# Tuning a nanobody against a Companilactobacillus bacteriocin immunity protein

The target is a bacteriocin immunity protein from Companilactobacillus, a type of protein that protects bacteria from their own antimicrobial peptides. The site is a mostly helical surface where leucines and isoleucines lie among polar side chains, with a loop along one edge.

Target sequence: MKYNQQQKMLKLLIEFQQNLLLNSNNETNQQIVELLNNGILKLSKEKCQGLAFDNLVHDLVQQISLKIANGNVSFNTETRKAWSTIVNMKKGPSDNSLAYTLLNLFHR

Starting nanobody sequence: QVQLQESGGGLVQPGSSLRLSCAASGFTFSDSFMHWVRQAPGKGPEWVSIIAPNIGATNYATSVKGRFSISRDNPSKTLYLQMNSLRPEDSAVYYCARSSRSKLYVGELSNLDYRGQGTQVTVSS

Predicted complex (target, then binder):
């Protein structure tokens, strides 16, 4: 990812966490909030650029996708849209296809 | 010792612009998430904005989105809040604040470990 795309991705992750915090006492949502807390802190470090940034985003998206697949999430429309945007920006090689497929199958 | 000093408040008319500054010292400013928080008379504190370190991703409370802009200058260790189209309901003491190192729940005041003394903004005709 280029610098402007990294800034946009981090902005989306911050917005996604804030939306989750506003909307639920749901246990799965709180687990996602905690993943985002740890991920955003790591992604915001000075040395986290280029491939290191991309790898951390990949890991974060994969972990959240597994929580969505294995749990009951409570996403409003804005939260679902934010998550879809994050997944589509991260979309690249086939290793992200499970998260995208599960989102499309369960949250149309 | 961590110190945060806000400045740039004042009395202005509705529709005016104002730029707040916050001078930081005693910590590695460039590594910190920084925030603006405000407190109107007789009300609880309200989170206003966040800026991430390094890349500088931002977010805002719904009440100020599109009117306020947070920025930072890491070499001078200074945080800014540009406030445009000011309204009477923006009248408050404005504080700059720092997040704790381990906890970032965006929009939550409980994860802020230091704040300054504040600068008064009054919007009145």
């Amino acid at each position: 990812m280029k610098y402007n795309q990294q800034q946009k991705m981090l902005k989306l992750l911050i917005e996604f966490q804030q939306n989750l915090l506003l909307n639920s006492n749901n246990e799965t949502n709180q687990q996602i909030v905690e993943l985002l807390n740890n991920g955003i802190l790591k992604l915001s470090k000075e040395k986290c650029q280029g491939l290191a940034f991309d790898n951390l985003v990949h890991d974060l998206v994969q972990q959240i996708s597994l929580k969505i697949a294995n749990g009951n999430v409570s996403f409003n429309t804005e939260t679902r849209k934010a998550w879809s945007t994050i997944v589509n920006m991260k979309k690249g090689p086939s290793d992200n296809s499970l998260a995208y497929t599960l989102l499309n199958l369960f949250h149309r | 010792q961590v110190q945060l000093q806000e400045s740039g408040g004042g009395l202005v008319q509705p529709g005016s612009s104002l730029r707040l500054s916050c001078a930081a010292s005693g910590f590695t400013f460039s590594d910190s998430f920084m925030h603006w928080v405000r407190q109107a008379p007789g009300k609880g504190p309200e989170w206003v904005s966040i800026i991430a370190p390094n890349i500088g991703a931002t977010n805002y409370a719904t009440s100020v989105k599109g009117r306020f802009s947070i920025s930072r200058d890491n070499p001078s260790k200074t945080l800014y809040l540009q406030m445009n189209s000011l309204r009477p309901e923006d009248s408050a003491v404005y504080y700059c604040a720092r997040s704790s190192r381990s906890k970032l729940y965006v929009g939550e005041l409980s994860n802020l470990d230091y704040r300054g003394q504040g600068t008064q903004v009054t919007v009145s005709s």

Residues are numbered sequentially along each chain, not by an antibody scheme. All structures and effects described here are computed predictions, with no experiment behind them.

At the start, the nanobody's CDR2 reaches target residues from Tyr3 to Lys11, along with Ser44 and Glu46. CDR3 lies against target Ile14, Ile40 and Leu41 and hydrogen-bonds through its backbone to target Gln17 and Asn37. Each variant is made from, and compared with, the best sequence so far, called the working design.

## Variant 1: Asn54Tyr and Ile55Phe

Together, Asn54Tyr and Ile55Phe in CDR2 are predicted to impair binding severely. Binder Asn54 originally hydrogen-bonds to the backbone of target Ser44, while Ile55 nestles among target Tyr3, Gln6, Gln7 and Phe53. Two aromatic rings may crowd this area, but the variant has no reliable placement in which to check.

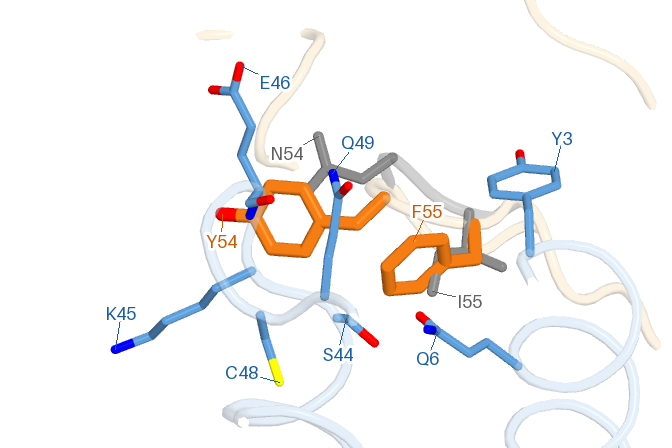
Asn54Tyr and Ile55Phe are overlaid on the earlier pose, with old side chains gray, new ones orange and target residues, including Tyr3, Ser44 and Glu46, blue. Each close-up shows one of several predicted models, with close polar atoms joined by dashes; the description keeps to bonds found in a majority of the models.

## Variant 2: Ile50Ala, Pro53Thr and Val106Trp

Combining Ile50Ala and Pro53Thr in CDR2 with Val106Trp in CDR3 is predicted to destabilize the complex greatly. Before the edits, Ile50 grazes target Ile14, Pro53 rests on target Ser44, and Val106 meets target Ile14 and Gln18. The new geometry is uncertain, so blame cannot be divided among them.

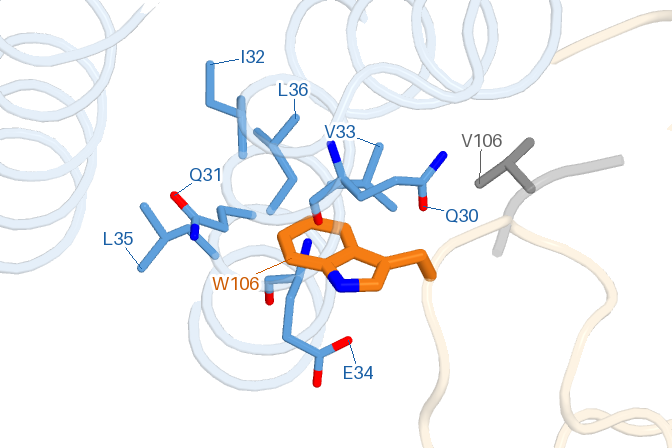
Val106Trp is overlaid on the earlier pose, with target Gln30 through Leu36.

## Variant 3: Asn54Tyr

Asn54Tyr alone is predicted to diminish binding sharply, leaving no well-defined complex. Tyrosine is much larger than asparagine and probably cannot reproduce its hydrogen bond to target Ser44. In this version of CDR2, apparently nothing compensates.

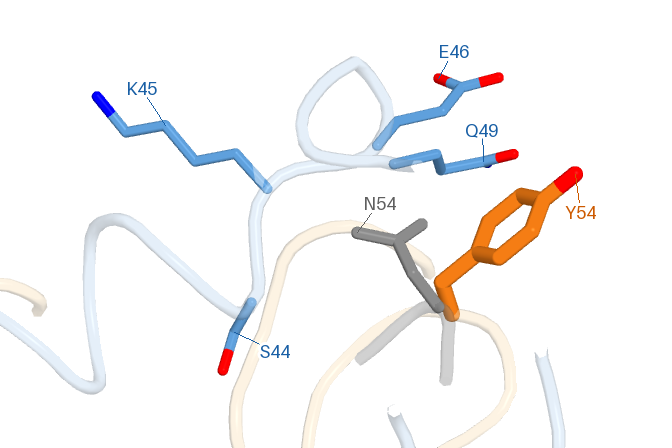
Asn54Tyr is overlaid on the earlier pose beside target Ser44, Lys45, Glu46 and Gln49.

## Variant 4: Ala57Val

Ala57Val in CDR2 is predicted to be highly damaging. The alanine sits against target Leu10 and Lys11, and a branched side chain may not fit there with its present neighbours, although the new contacts cannot be established. The starting sequence remains the working design.

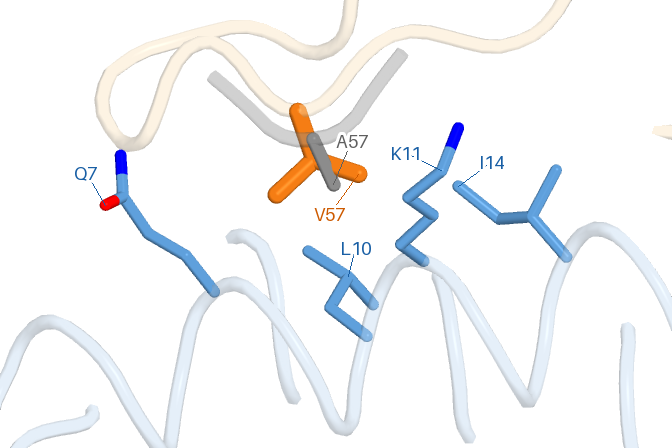
Ala57Val is shown with target Gln7, Leu10, Lys11 and Ile14.

## Variant 5: Ala52Val and Asn54Tyr

Pairing Ala52Val with Asn54Tyr in CDR2 is predicted to improve binding, and both edits enter the working design. Val52 keeps alanine's light contact with target Leu10 and Ser44 and also brushes target Ile14. Tyr54 gives up the Ser44 hydrogen bond and lies along target Lys45 and Glu46, while binder Asn59 gains contact with target Ile14.

Only Val52 separates this from variant 3, so it is what makes the tyrosine workable. Its own contacts are slight, which suggests that it acts by positioning the loop.

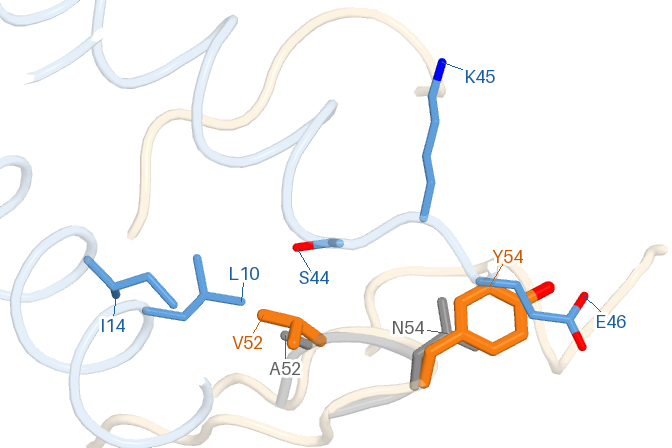
Ala52Val and Asn54Tyr are shown with target Leu10, Ile14, Ser44, Lys45 and Glu46.

## Variant 6: Leu104Pro

Leu104Pro in CDR3 is predicted to destabilize the complex severely, and no dependable arrangement emerges. Leu104 covers target Ile40 and Leu41 while its backbone bonds to target Gln17 and Asn37. Proline lacks an amide hydrogen and restricts backbone angles, so it could disrupt both roles.

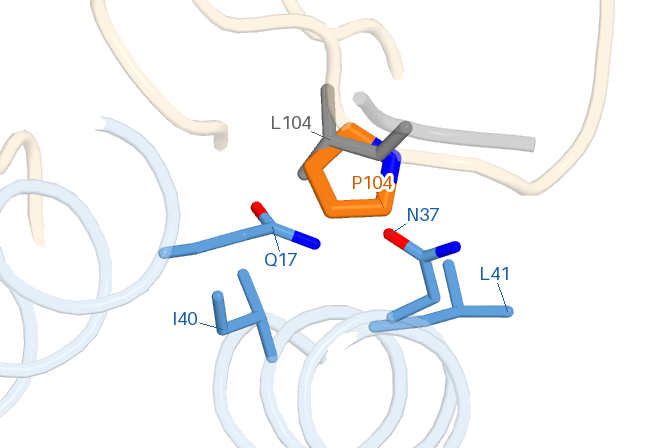
Leu104Pro is shown with target Gln17, Asn37, Ile40 and Leu41.

## Variant 7: Ile55Asp, Leu104Ser and Tyr105Ala

With Ile55Asp, Leu104Ser and Tyr105Ala, the modelled interface deteriorates drastically and loses definition. Tyr105 had hydrogen-bonded to target Glu34 and touched target Leu21 and Val33. Stripping nonpolar surface from CDR3 while placing a charge near target Phe53 plausibly weakens both loops' hold.

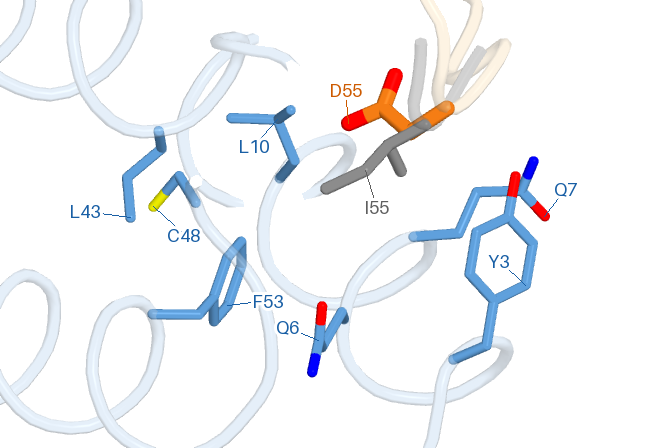
Ile55Asp is overlaid on the earlier pose among target Tyr3, Gln6, Gln7 and Phe53.

## Variant 8: Thr58Glu and Lys103Glu

Thr58Glu in CDR2 and Lys103Glu in CDR3 are jointly predicted to impair binding greatly. Thr58 bonds to target Lys11 through its backbone, and Lys103 only skims target Asn37. These modest contacts do not explain the loss, and the variant cannot be placed with confidence.

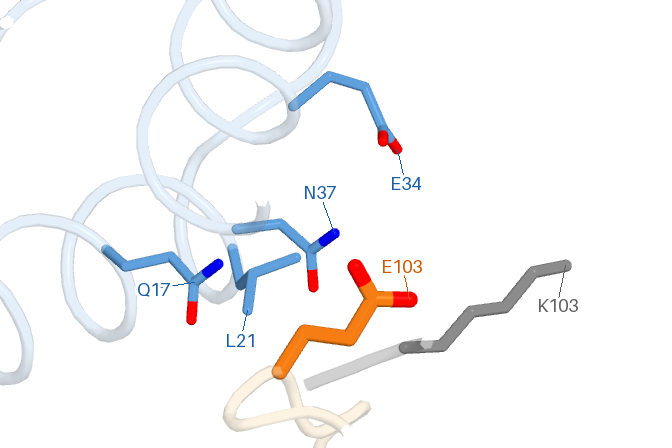
Lys103Glu is overlaid on the earlier pose with target Gln17, Leu21, Glu34 and Asn37.

## Variant 9: Val52Lys

Val52Lys is predicted to be very damaging, with no convincing bound structure. The valine lies close to target Leu10 and Ile14, a nonpolar setting that probably offers a long, charged lysine neither room nor a partner.

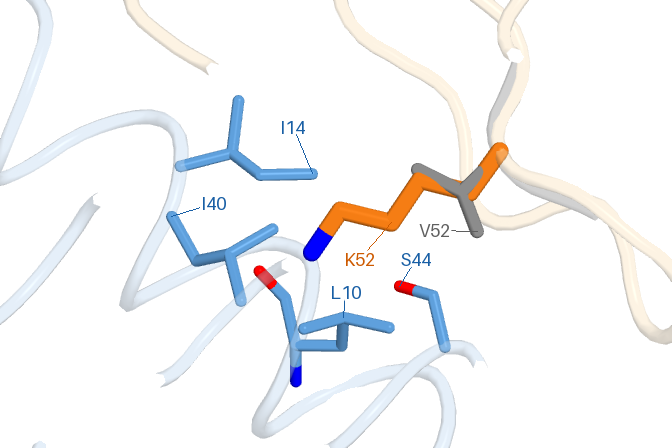
Val52Lys is overlaid on the earlier pose near target Leu10, Ile14, Ile40 and Ser44.

## Variant 10: Tyr54Arg

Tyr54Arg is predicted to diminish binding steeply. Arginine might seem a good partner for target Glu46, but no stable placement supports that pairing. It may miss the ring's broad contact with the target loop, or be repelled by target Lys45.

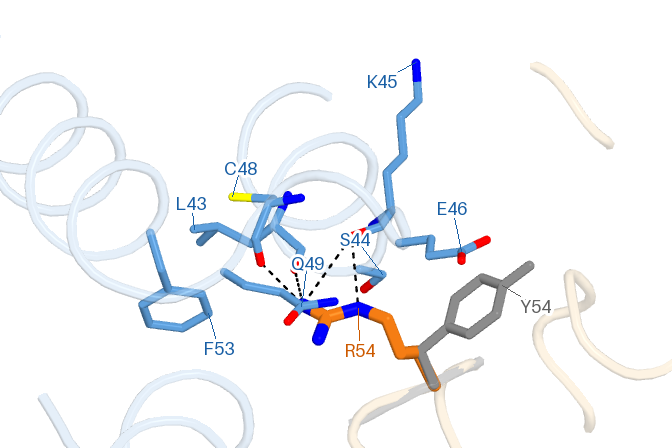
Tyr54Arg is shown with target Ser44, Lys45, Glu46 and Gln49.

## Variant 11: Ile55Phe, Ala57Val and Leu104Val

The combination of Ile55Phe, Ala57Val and Leu104Val is predicted to boost binding, and it becomes the working design. Phe55 keeps isoleucine's packing partners and adds target Tyr3 and Leu10, although the backbone bond to Tyr3 goes. Val57 extends to target Gln7. Val104 still covers target Ile40 and Leu41 but loses its backbone bond to target Gln17.

Nearby, binder Tyr54 gains a hydrogen bond to target Gln49, and binder Asn59 leaves target Ile14. Since Ala57Val alone is predicted to be damaging in the starting sequence, its fit appears to depend on the surrounding residues. No single edit can claim the gain.

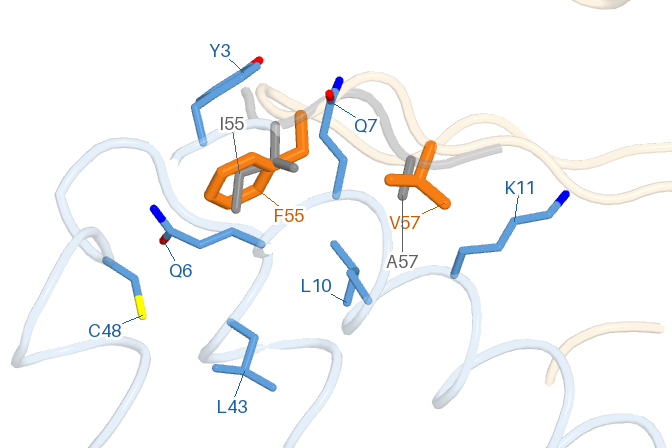
Ile55Phe and Ala57Val are shown with target Tyr3, Gln6, Gln7, Leu10 and Lys11.

## Variant 12: Phe33Met, Phe55Val and Lys103His

Phe33Met, Phe55Val and Lys103His together are predicted to destabilize the complex heavily, leaving its geometry unresolved. Phe33 in CDR1 lies over target Ile40, Leu41 and Ser44. Losing both that ring and Phe55 is a plausible cause, though the histidine may contribute.

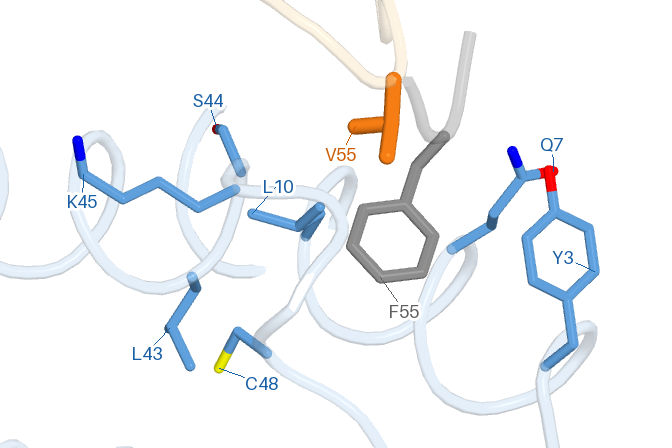
Phe55Val is shown with target Tyr3, Gln7, Leu10 and Leu43.

## Variant 13: Phe55Val and Val57Leu

Phe55Val with Val57Leu is predicted to impair binding severely. Both original side chains touch target Gln7 and Leu10, and shrinking one while enlarging the other may spoil their shared fit. There is no trustworthy structure to confirm this.

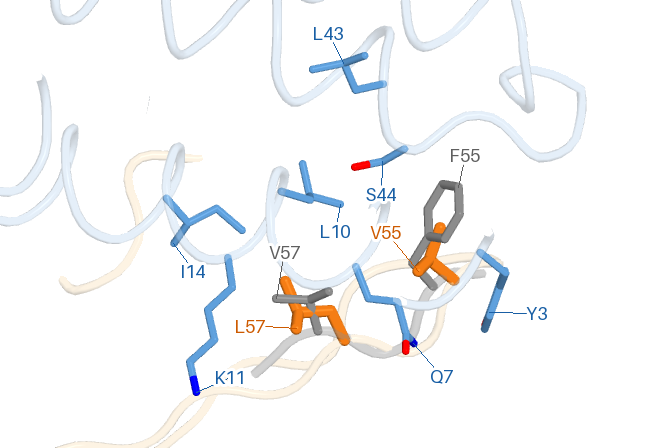
Phe55Val and Val57Leu are shown with target Tyr3, Gln7, Leu10, Lys11 and Ile14.

## Variant 14: Asn59Ile

Asn59Ile in CDR2 is predicted to be tolerated, with essentially no change, and is not carried forward. It trades a hydrogen bond to target Gln18 for packing against target Lys11, Ile14 and Glu15. Binder Trp47 also loses touch with target Gln18, and binder Thr58 with target Lys11, so gains and losses seem to cancel.

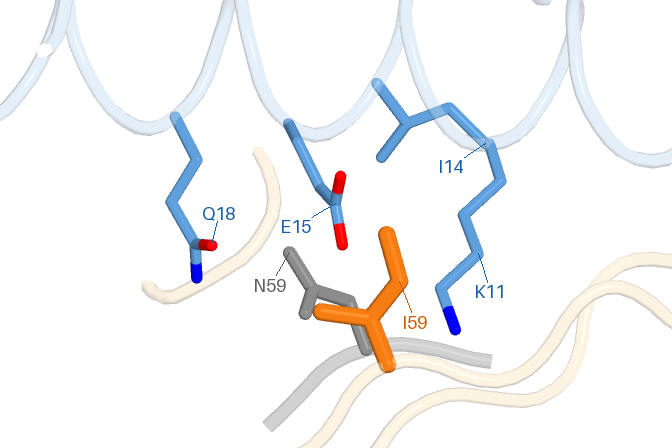
Asn59Ile is shown with target Lys11, Ile14, Glu15 and Gln18.

## Variant 15: Asn111Gly

Asn111Gly in CDR3 is predicted to be advantageous and joins the working design. Neither residue makes lasting contact with the target. However, binder Val104 regains its backbone bond to target Gln17, and binder Tyr105 adds packing against target Glu34. Glycine's backbone freedom may let the loop settle more closely.

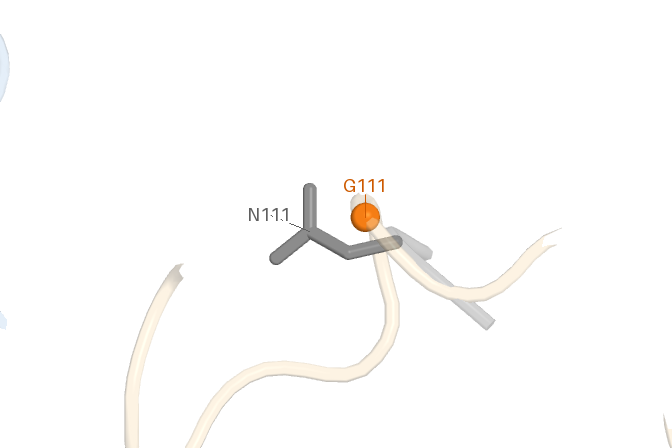
Asn111Gly is shown with no target residue close enough to draw.

## Variant 16: Phe55Leu and Tyr105Ser

With Phe55Leu and Tyr105Ser, the modelled interface deteriorates greatly. Leu55 retains much of the ring's contact but no longer reaches target Ser44 or Phe53. Ser105 loses tyrosine's hold on target Val33, Glu34 and Asn37, and binder Val104 and Val106 lose their bonds to target Gln17. Both loops suffer, so neither edit can be singled out.

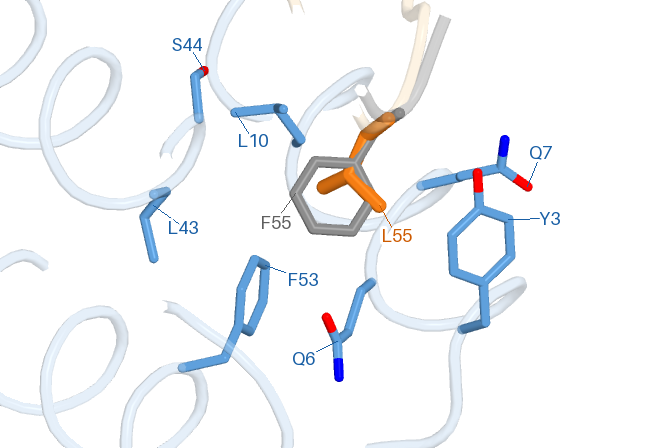
Phe55Leu is shown with target Tyr3, Gln7, Leu10, Ser44 and Phe53.

## Variant 17: Tyr105Arg

Tyr105Arg is predicted to diminish binding. Arginine forms a salt bridge with target Glu34 and touches target Leu21, but gives up the packing against target Val33 and Asn37. The charge pair apparently does not make up for the ring.

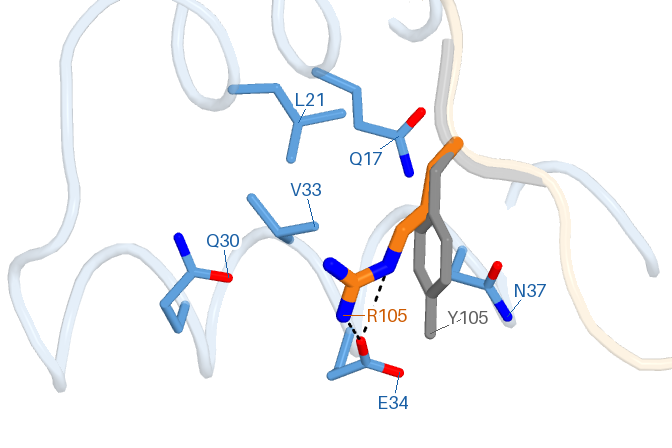
Tyr105Arg is shown with target Leu21, Val33, Glu34 and Asn37.

## Variant 18: Thr58Ile

Thr58Ile is predicted to impair binding, so threonine stays. The backbone bond to target Lys11 survives, leaving the result unexplained by contacts. A small polar side chain may simply suit this part of the nanobody.

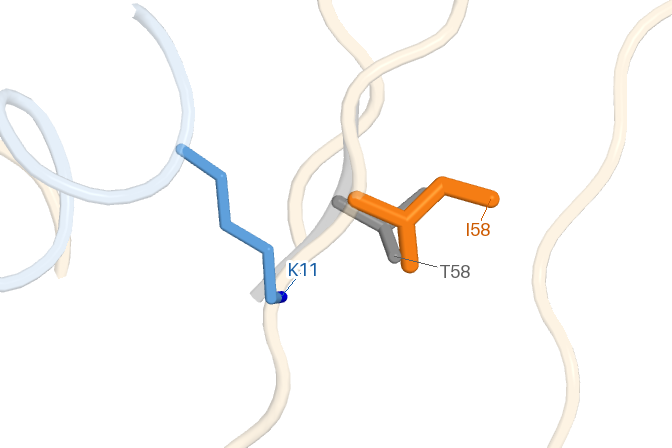
Thr58Ile is shown with target Lys11.

## The resulting design and what the target wants

The best design overall is variant 15, carrying Ala52Val, Asn54Tyr, Ile55Phe, Ala57Val, Leu104Val and Asn111Gly. It is predicted to bind far better than the start, with a confidently modelled interface.

Final sequence: QVQLQESGGGLVQPGSSLRLSCAASGFTFSDSFMHWVRQAPGKGPEWVSIIVPYFGVTNYATSVKGRFSISRDNPSKTLYLQMNSLRPEDSAVYYCARSSRSKVYVGELSGLDYRGQGTQVTVSS

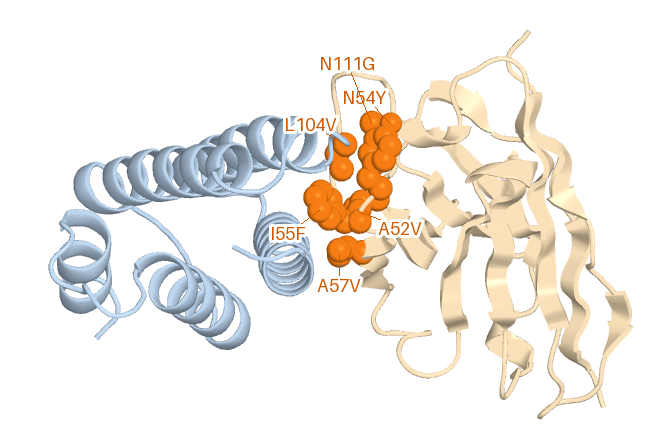
The whole final complex shows the target in pale blue and the nanobody in pale orange, with side chains that differ from the start as orange spheres.

In CDR2, the predictions favor an interdependent set: compact valines at 52 and 57, tyrosine at 54 beside target Glu46, and phenylalanine at 55 among target Tyr3, Leu10 and Phe53. These are best judged together, because Tyr54 and Val57 each fare badly when added alone to the start.

Elsewhere, they favor binder Phe33 and an aliphatic residue at 104 over target Ile40 and Leu41, Val106 against target Ile14, and Tyr105 for both packing and a hydrogen bond to target Glu34. The CDR3 backbone should stay within reach of target Gln17 and Asn37, which glycine at binder position 111 appears to help.

The predictions argue against lysine at binder position 52, arginine at 54 or 105, isoleucine at 58 and proline at 104. Every combination that shrinks position 55 or 105 is also predicted to weaken binding greatly.